# Editing a minibinder against alanine–tRNA ligase

Target sequence, from Pasteurellaceae alanine–tRNA ligase: MQAGSDLAKSAVKINGVSVILHQLDGIETKSLRVMVDDLKNQLGSGVIVFASILDEKVNLVVGVTNDLTSKIKAGDLVNLMAQQVGGKGGGRPDMAMAGGSQPENVTQALTIAQNWLNEKL

Starting binder, 70 residues: SEEEELEELVKDAIQFLIAQALVELDIDAEKTLDEERVRELVKKYFEQGLEFQEIADKAFEELFAEELAQ

The predicted pose of the binder on its target:
């Protein structure tokens, strides 16, 4: 998807923090990570959550800008989401990824991520 | 210092590559990843001025070249 600036405009505020949370199907984890890095730079401060269904698997990527990593760890969120889709993952506090085998649960994973962010932010 | 920055990059790269191998290749690399090779690759690309994400991507491609070719 080449809509990075459009995605930045879709950011919402959760307790004053910019959050981008979307399902973007057909996208490999590497491409999702590139999009997340671009959006971290565009936002300057925020959290980005992407889920993609590709080849009947779920790809999850979470990005957290460095100013927020003391409060929110990307790995904590991505693994919470991964539990919903039958998977696991990991990474760094500012960027983490996960895979899953249950694409039917992607919407649930995104809802849980939004609820978690409402509680943590 | 540059040496301290490199040490942190290597630690971060190891964690990231283990996660990437699991997610993208379904490989549990926690005990099998060649950490000395990771250090060599991170140093190589760090000295070229590359940022962390590109360093990690290039290291992944070199470390898992056979698996990626399948």
């Amino acid at each position: 998807m080449q809509a990075g600036s459009d995605l930045a405009k879709s950011a919402v505020k959760i307790n004053g923090v910019s959050v981008i949370l979307h399902q973007l199907d057909g996208i490999e984890t590497k491409s999702l990570r590139v999009m997340v890095d671009d959006l971290k730079n565009q936002l300057g401060s925020g959290v980005i959550v992407f889920a993609s269904i590709l080849d009947e698997k779920v790809n999850l990527v979470v990005g957290v800008t460095n100013d927020l990593t003391s409060k929110i760890k990307a790995g904590d969120l991505v693994n919470l989401m991964a539990q919903q889709v039958g998977g696991k993952g990991g990474g760094r506090p500012d960027m983490a990824m996960a895979g899953g085998s249950q694409p039917e649960n992607v919407t649930q994973a995104l809802t849980i991520a939004q609820n978690w962010l409402n509680e943590k932010l | 210092s540059e040496e301290e920055e490199l040490e942190e990059l290597v630690k971060d790269a190891i964690q990231f590559l283990i996660a990437q191998a699991l997610v993208e290749l379904d490989i549990d690399a926690e005990k099998t990843l060649d950490e000395e090779r990771v250090r060599e690759l991170v140093k190589k690309y760090f000295e070229q001025g590359l940022e962390f994400q590109e360093i990690a991507d290039k290291a992944f491609e070199e470390l898992f070249a056979e698996e990626l070719a399948q």

The site on the target comprised glycine-rich strands running from Lys88 to Gly100, including Arg92, Met95 and Met97, a neighboring strand, and a helix carrying Arg33 and Asp37. The starting binder met it with helices 1 and 3. All structures and effects described here came from computation, not from experiment.

## Round 1

The starting design, as the current lead, received three edits in the binder: glutamine 15 to valine, phenylalanine 16 to valine and phenylalanine 52 to tyrosine. On the target, Gln15 had grazed Gly91, Phe16 had packed against Arg33, Met95 and Met97, and Phe52 against Arg92.

Predicted binding was weaker, and no reliable pose emerged. Valine may have been too short to cover the methionines, though any of the edits could have been responsible.

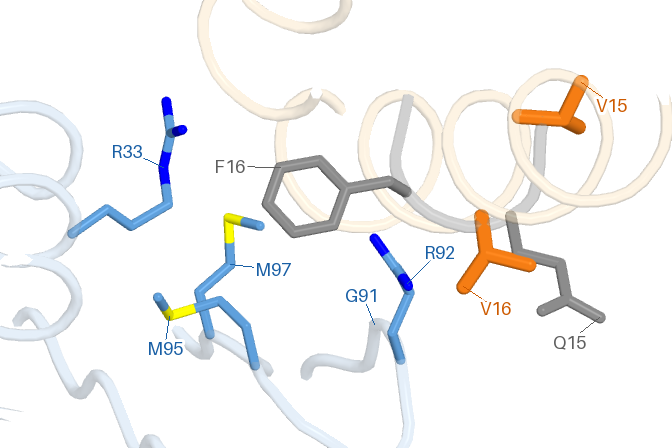
Phenylalanine 16 and glutamine 15 to valine, overlaid on the earlier pose near target Arg33, Gly91 and Met97, with old side chains gray, new ones orange and target residues blue. Only one of the repeated predictions is pictured each time, with dashes for its possible hydrogen bonds; the description keeps to bonds found in a majority of the models.

## Round 2

The edits were leucine 22 to methionine and phenylalanine 52 to methionine. The old side chains had rested on target Lys88 and Arg92, respectively.

The pair weakened predicted binding and left the pose uncertain. An aromatic ring can stack on arginine's flat charged group, an interaction methionine probably could not replace.

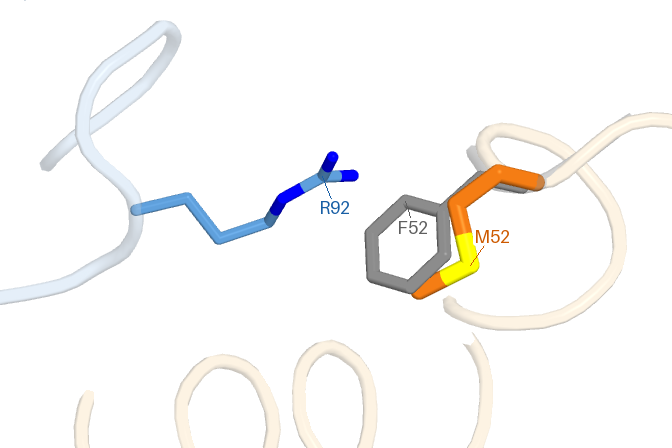
Phenylalanine 52 to methionine, overlaid on the earlier pose beside target Arg92.

## Round 3

This round changed alanine 19 to lysine and glutamate 24 to glutamine. Ala19 had sat against target Gly90, and Glu24 had formed a salt bridge with target Arg33.

Predicted binding came out weaker, with no dependable placement. Lysine may have crowded the glycine strand, and glutamine lacked the charge for a salt bridge.

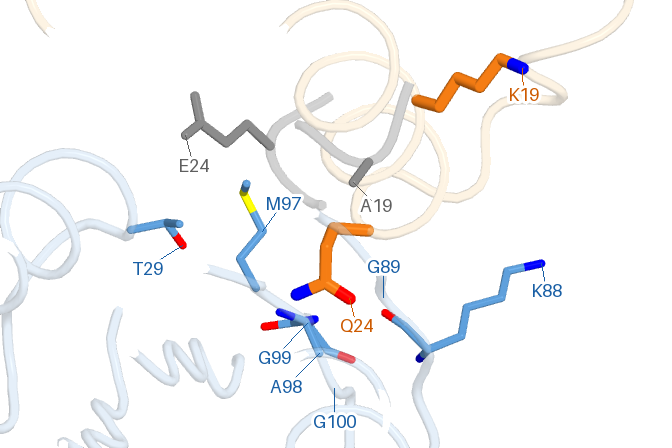
Alanine 19 to lysine and glutamate 24 to glutamine, overlaid on the earlier pose near target Gly89 and Met97.

## Round 4

Glutamine 15 to glutamate was paired with phenylalanine 16 to methionine. Gln15 had brushed target Gly91, while Phe16 had covered target Arg33, Met95 and Met97.

Predicted binding was essentially unchanged, and the current lead stayed. Binder Glu15 still only brushed Gly91. Binder Met16 lost Arg33 but kept both methionines, suggesting that a long nonpolar chain could do much of the ring's work.

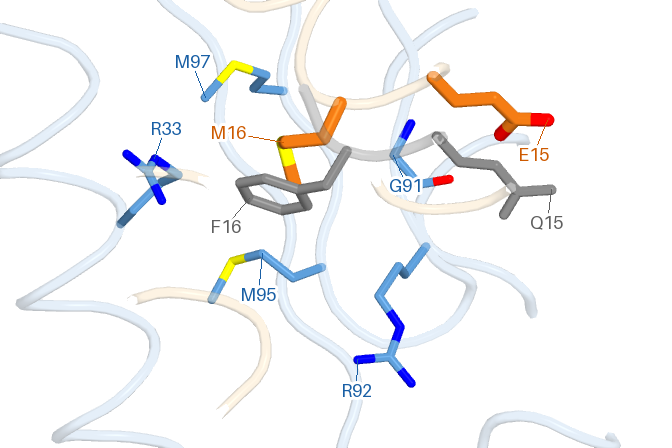
Phenylalanine 16 to methionine and glutamine 15 to glutamate, near target Arg33, Gly91, Met95 and Met97.

## Round 5

The edits were glutamine 15 to phenylalanine, phenylalanine 52 to tyrosine and glutamate 61 to aspartate. Gln15 had grazed target Gly91, Phe52 had leaned on target Arg92, and Glu61 had no lasting contact.

The variant had weaker predicted binding and no trustworthy pose. Tyrosine 52 had now appeared in two losing variants, but both also changed position 15, so its hydroxyl could not be blamed alone.

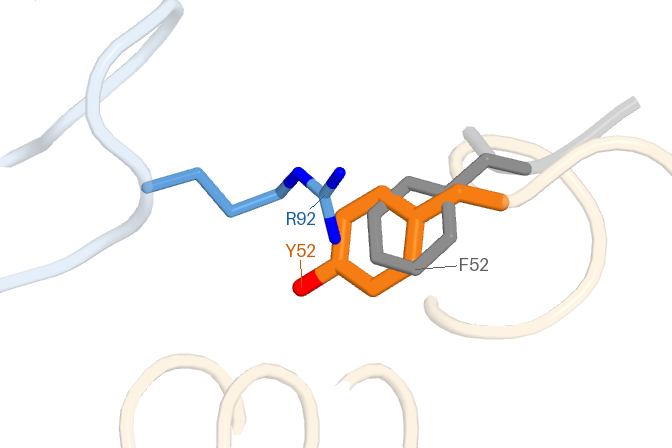
Phenylalanine 52 to tyrosine, beside target Arg92.

## Round 6

Alanine 19 to asparagine came with valine 23 to glutamine. On the target, Ala19 had touched Gly90, and Val23 had packed against Met97 and Ala98.

Predicted binding weakened, and the pose was unresolved. Both edits put larger, polar groups into close packing, where they may have lacked room or hydrogen-bond partners.

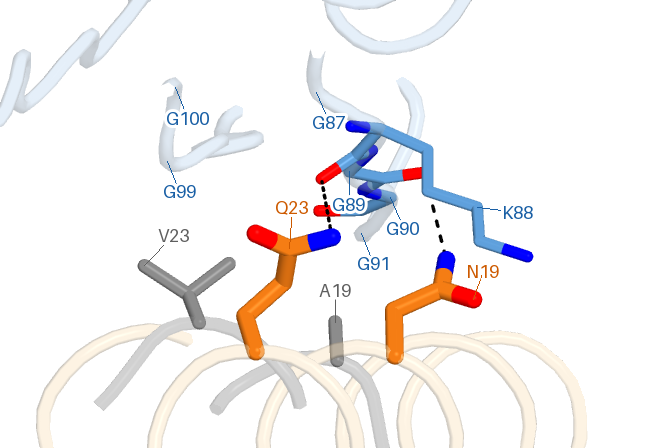
Valine 23 to glutamine and alanine 19 to asparagine, near target Gly89, Gly90 and Gly99.

## Round 7

This round changed glutamine 15 to proline and leucine 22 to tyrosine. Gln15 had skimmed target Gly91, and Leu22 had packed against target Lys88.

Predicted binding was stronger, and this became the current lead. Binder Pro15 lightly touched target Gly90 and Gly91, while Tyr22 reached target Gly99 as well as Lys88. Binder Ala19 gained target Gly89, and binder Asp28 formed a salt bridge with Lys88. Glycines leave backbone exposed, which may have suited both compact proline and a flat ring.

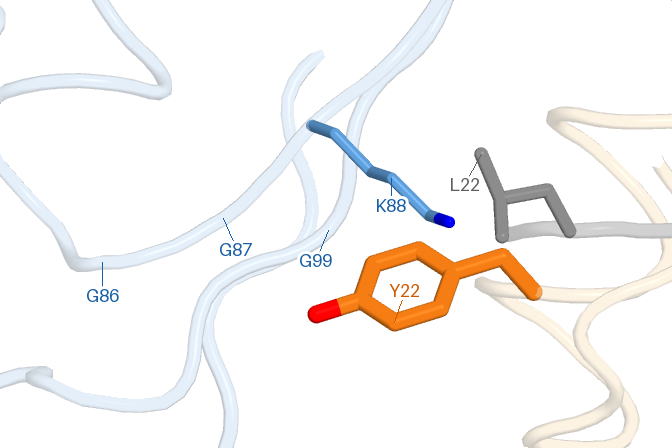
Leucine 22 to tyrosine, near target Lys88 and Gly99.

## Round 8

The edits were aspartate 12 to glutamate, phenylalanine 52 to arginine and aspartate 57 to methionine. Asp12 and Phe52 had both packed against target Arg92, Asp12 with a salt bridge, and Asp57 had paired with target Arg33.

Predicted binding was much weaker, without a credible pose. Adding a positive charge and removing a negative one probably worked against this arginine-bearing surface.

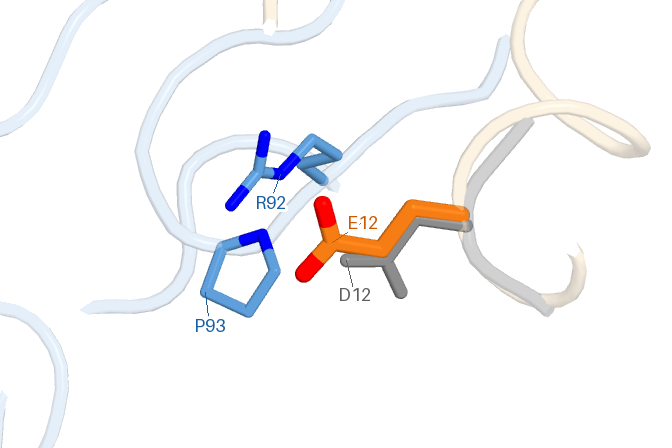
Aspartate 12 to glutamate, overlaid on the earlier pose near target Arg92 and Pro93.

## Round 9

This variant combined phenylalanine 16 to histidine, tyrosine 22 to phenylalanine and glutamine 53 to leucine. On the target, Phe16 had packed against Arg33, Gly91 and Met97, and Tyr22 against Lys88 and Gly99. Gln53 had grazed Arg33, Asp37 and Met95.

Weaker predicted binding followed. Binder His16 hydrogen-bonded to Arg33 and kept Met97 but lost Gly91, Phe22 added target Gly87, and Leu53 packed against Asp37. Binder Glu24 lost its salt bridge to Arg33. A polar ring beside methionine and a nonpolar chain beside aspartate may both have been poor matches.

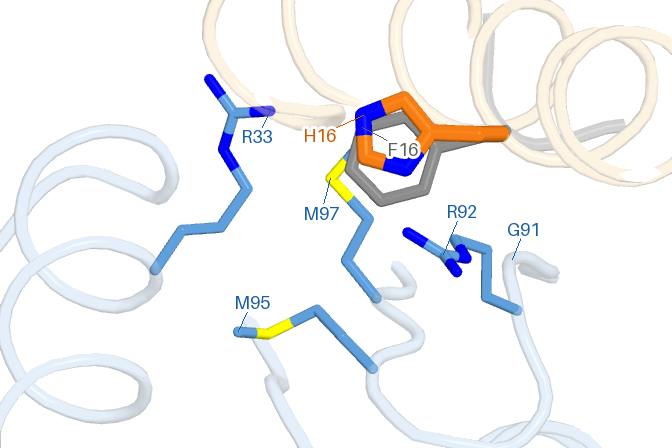
Phenylalanine 16 to histidine, near target Arg33, Gly91 and Met97.

## Round 10

Aspartate 12 to glutamate was tried with glutamate 24 to leucine. The old residues had formed salt bridges with target Arg92 and Arg33, respectively.

Predicted binding was far weaker, and the binder found no reliable placement. Leucine removed a charge, and glutamate's extra length may have misplaced the other.

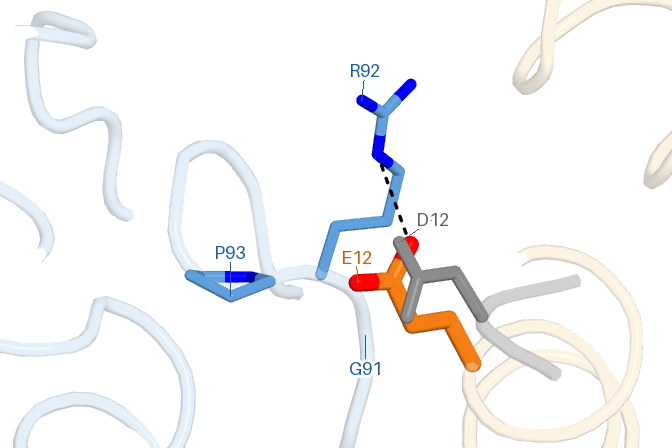
Aspartate 12 to glutamate, near target Gly91, Arg92 and Pro93.

## Round 11

The edits were alanine 19 to lysine and valine 23 to alanine. Ala19 had nestled against target Gly89, Gly90 and Met97, and Val23 against target Thr29 and Ala98.

These gave much weaker predicted binding and an uncertain pose. Every variant enlarging position 19 had lost, consistent with a tight space there, although trimming valine could also have cost packing.

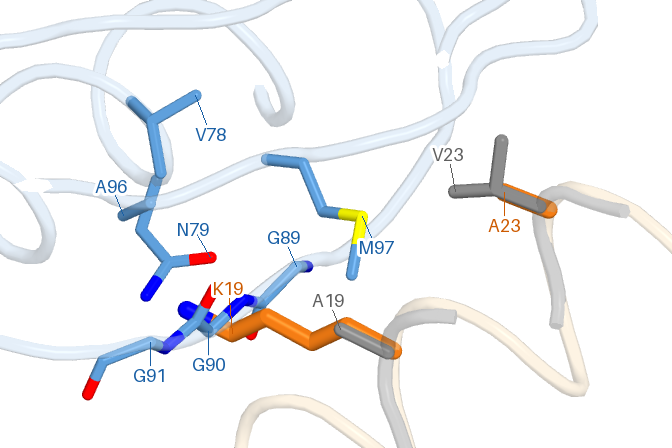
Valine 23 to alanine and alanine 19 to lysine, overlaid on the earlier pose near target Gly89, Gly90 and Met97.

## Round 12

This round changed leucine 9 to tryptophan and aspartate 12 to tryptophan. Leu9 had no stable contact, while Asp12 had packed and formed a salt bridge with target Arg92.

Predicted binding strengthened, making this the current lead. Binder Trp12 packed against target Arg92 and Pro93, and Trp9 made no consistent contact. The broad ring may have made up for the lost charge pair.

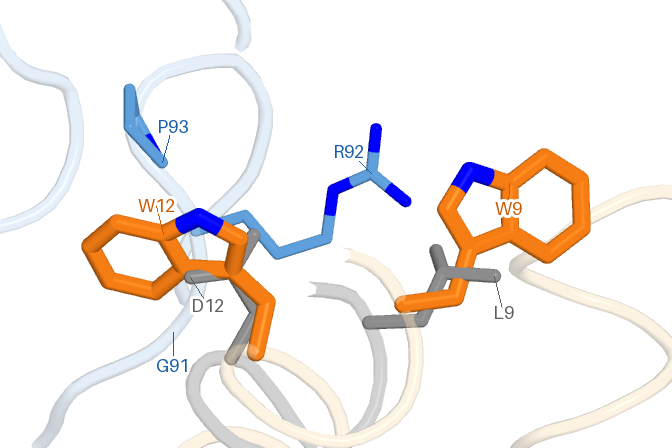
Aspartate 12 and leucine 9 to tryptophan, near target Arg92 and Pro93.

## Round 13

The edits were tryptophan 12 to tyrosine, glutamate 24 to glutamine and glutamate 61 to tyrosine. Trp12 had covered target Arg92 and Pro93, Glu24 had paired with target Arg33, and Glu61 had no steady partner.

Predicted binding became much weaker, with no dependable pose. The smaller ring or the loss of two negative charges could have been responsible.

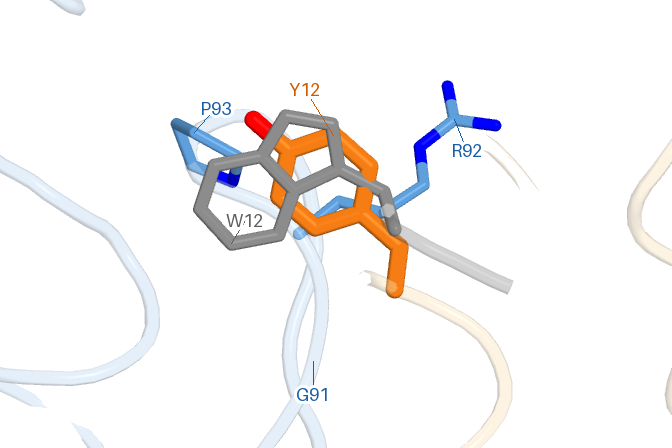
Tryptophan 12 to tyrosine, near target Arg92 and Pro93.

## Round 14

Tryptophan 12 to aspartate accompanied lysine 31 to aspartate. Trp12 had rested on target Arg92 and Pro93, and Lys31, in a binder loop, had no lasting contact.

The result was far weaker predicted binding. Binder Asp12 regained its salt bridge with Arg92, and Asp31 stayed out of contact. However, binder Ala19, Tyr22 and Val23 lost target Gly90, Lys88 and Ala98, respectively. Helix 1 appeared to have shifted, possibly through the loop edit.

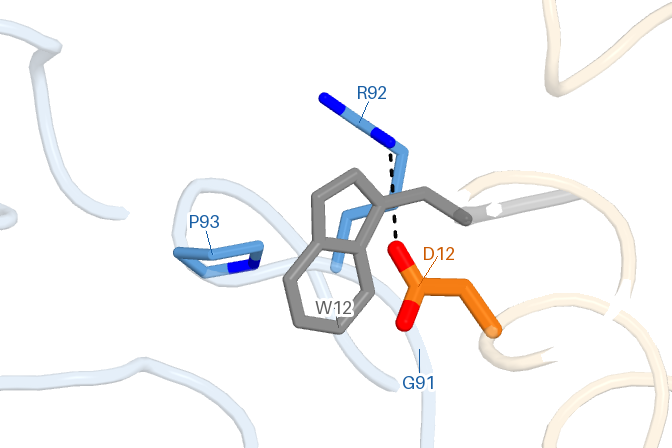
Tryptophan 12 to aspartate, near target Arg92 and Pro93.

## Round 15

This round changed proline 15 to tyrosine and aspartate 57 to glutamate. Pro15 had lightly touched target Gly91, and Asp57 had formed a salt bridge with target Arg33.

Predicted binding was much weaker, and the pose was unsettled. As with phenylalanine earlier, an aromatic ring at 15 may have been awkward to fit, though the longer acid could also have mattered.

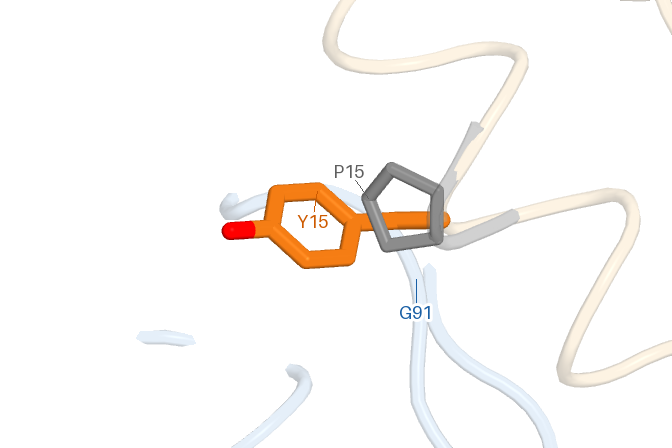
Proline 15 to tyrosine, overlaid on the earlier pose beside target Gly91.

## Round 16

The edits were glutamine 20 to isoleucine and phenylalanine 52 to glutamine. The old residues had packed against target Met97 and Arg92, respectively.

Together they made predicted binding far weaker. Binder Ile20 kept Met97, binder Ala19 gained it, and Gln52 both packed against and hydrogen-bonded to Arg92. The contacts did not explain the loss, although phenylalanine may have offered stacking that a hydrogen bond could not match.

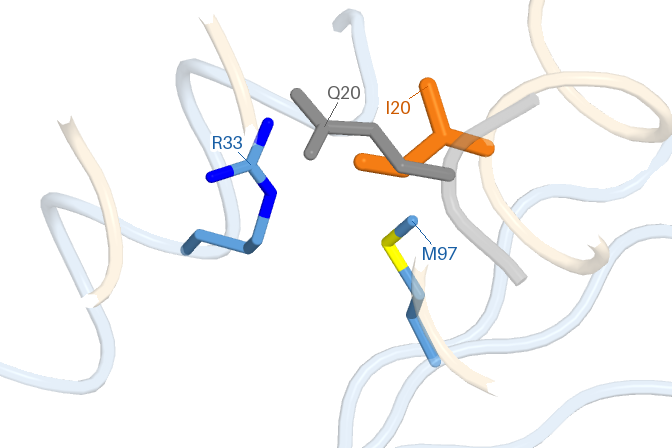
Glutamine 20 to isoleucine, near target Arg33 and Met97.

## Round 17

This variant combined tryptophan 12 to aspartate, isoleucine 18 to tryptophan and alanine 65 to glutamate. Trp12 had packed against target Arg92 and Pro93, and the other two had no regular contact.

Predicted binding was stronger, and the variant took over as the current lead. Binder Asp12 packed against target Gly91 and Arg92, restoring the salt bridge, while Trp18 lay on target Lys88 and Glu65 made no stable contact. Binder Pro15 and Phe16 gained target Gly90, and Ala19 moved from Gly90 to target Met97. Binder Gln20 loosened from Met97, and Tyr22 left Lys88.

Since the same edit at 12 had lost in round 14, its companions probably made the difference, perhaps through tryptophan covering the lysine's hydrocarbon chain.

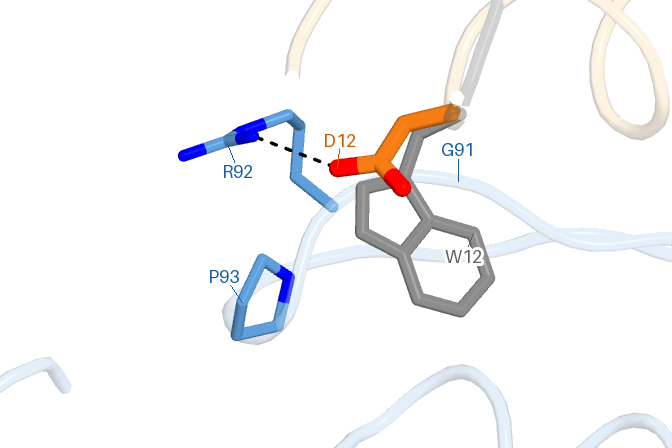
Tryptophan 12 to aspartate, with the old binder overlaid on the new pose near target Gly91, Arg92 and Pro93.

## Round 18

The edits were glutamine 20 to leucine, aspartate 26 to glycine and aspartate 28 to glutamate. Gln20 had grazed target Arg33 and Met97, Asp26 had brushed target Lys57, and Asp28 no longer had a steady partner.

Stronger predicted binding made this the current lead. Binder Leu20 packed against Met97, Gly26 still only brushed Lys57, and Glu28 had no lasting contact. Leucine suits both a helix and a methionine neighbor, which may have helped, but the loop edits could have contributed.

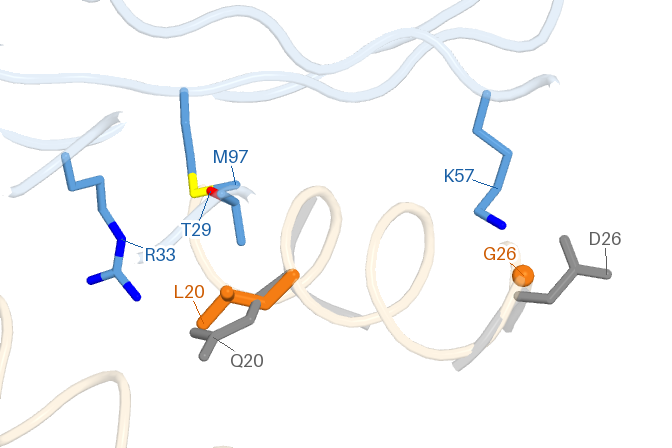
Glutamine 20 to leucine and aspartate 26 to glycine, near target Arg33, Lys57 and Met97.

## Round 19

This round changed proline 15 to asparagine, valine 23 to isoleucine and glutamate 30 to tryptophan. On the target, Pro15 had packed against Gly89 and Gly90, Val23 against Thr29 and Asn59, and Glu30 against Lys88, with a salt bridge.

Predicted binding was much weaker. Binder Asn15 only skimmed the glycines, Ile23 added target Gly99, and Trp30 made no stable contact. Losing the salt bridge and proline's close packing probably outweighed the extra contact.

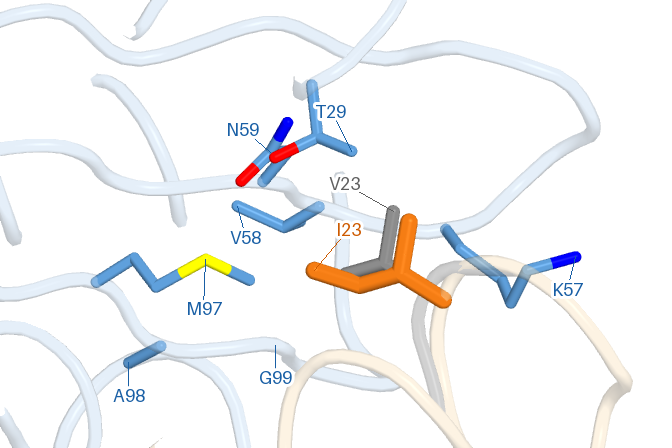
Valine 23 to isoleucine, near target Thr29, Asn59 and Gly99.

## What the predictions favor

The best design came from round 18, with a confidently modelled interface and far stronger predicted binding than the start. It carried Trp9, Pro15, Trp18, Leu20, Tyr22, Gly26, Glu28 and Glu65, with position 12 back at aspartate.

Final binder: SEEEELEEWVKDAIPFLWALAYVELGIEAEKTLDEERVRELVKKYFEQGLEFQEIADKAFEELFEEELAQ

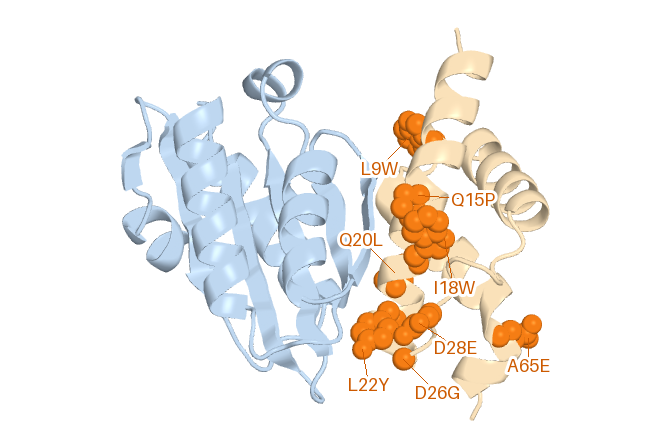
The final complex, with the target pale blue, the binder pale orange and side chains that differ from the start as orange spheres.

The predictions favored a helix lying close along the target's glycines, with compact binder residues at 15 and 19 and valine at 23. Nonpolar binder Phe16 and Leu20 covered target Met97, and methionine appeared tolerable at 16. Aromatic rings flanked this core: binder Trp9 and Phe52 on target Arg92, Trp18 on target Lys88, and Tyr22 on target Lys57 and Gly99 through Ser101.

Acids were favored opposite the target's positive charges, with binder Asp12 at Arg92 (where tryptophan also served), Glu30 at Lys88, and Asp57 at Lys30 and Arg33. Binder Gln53 supplied hydrogen bonds to target Arg33 and Asp37.

Because edits always came in groups, the cautions are tentative. The predictions argued against enlarging binder Ala19, placing aromatic rings at 15, replacing Phe52 or Val23, lengthening the acids at 12 and 57, or removing the negative charges at 24, 30 and 57.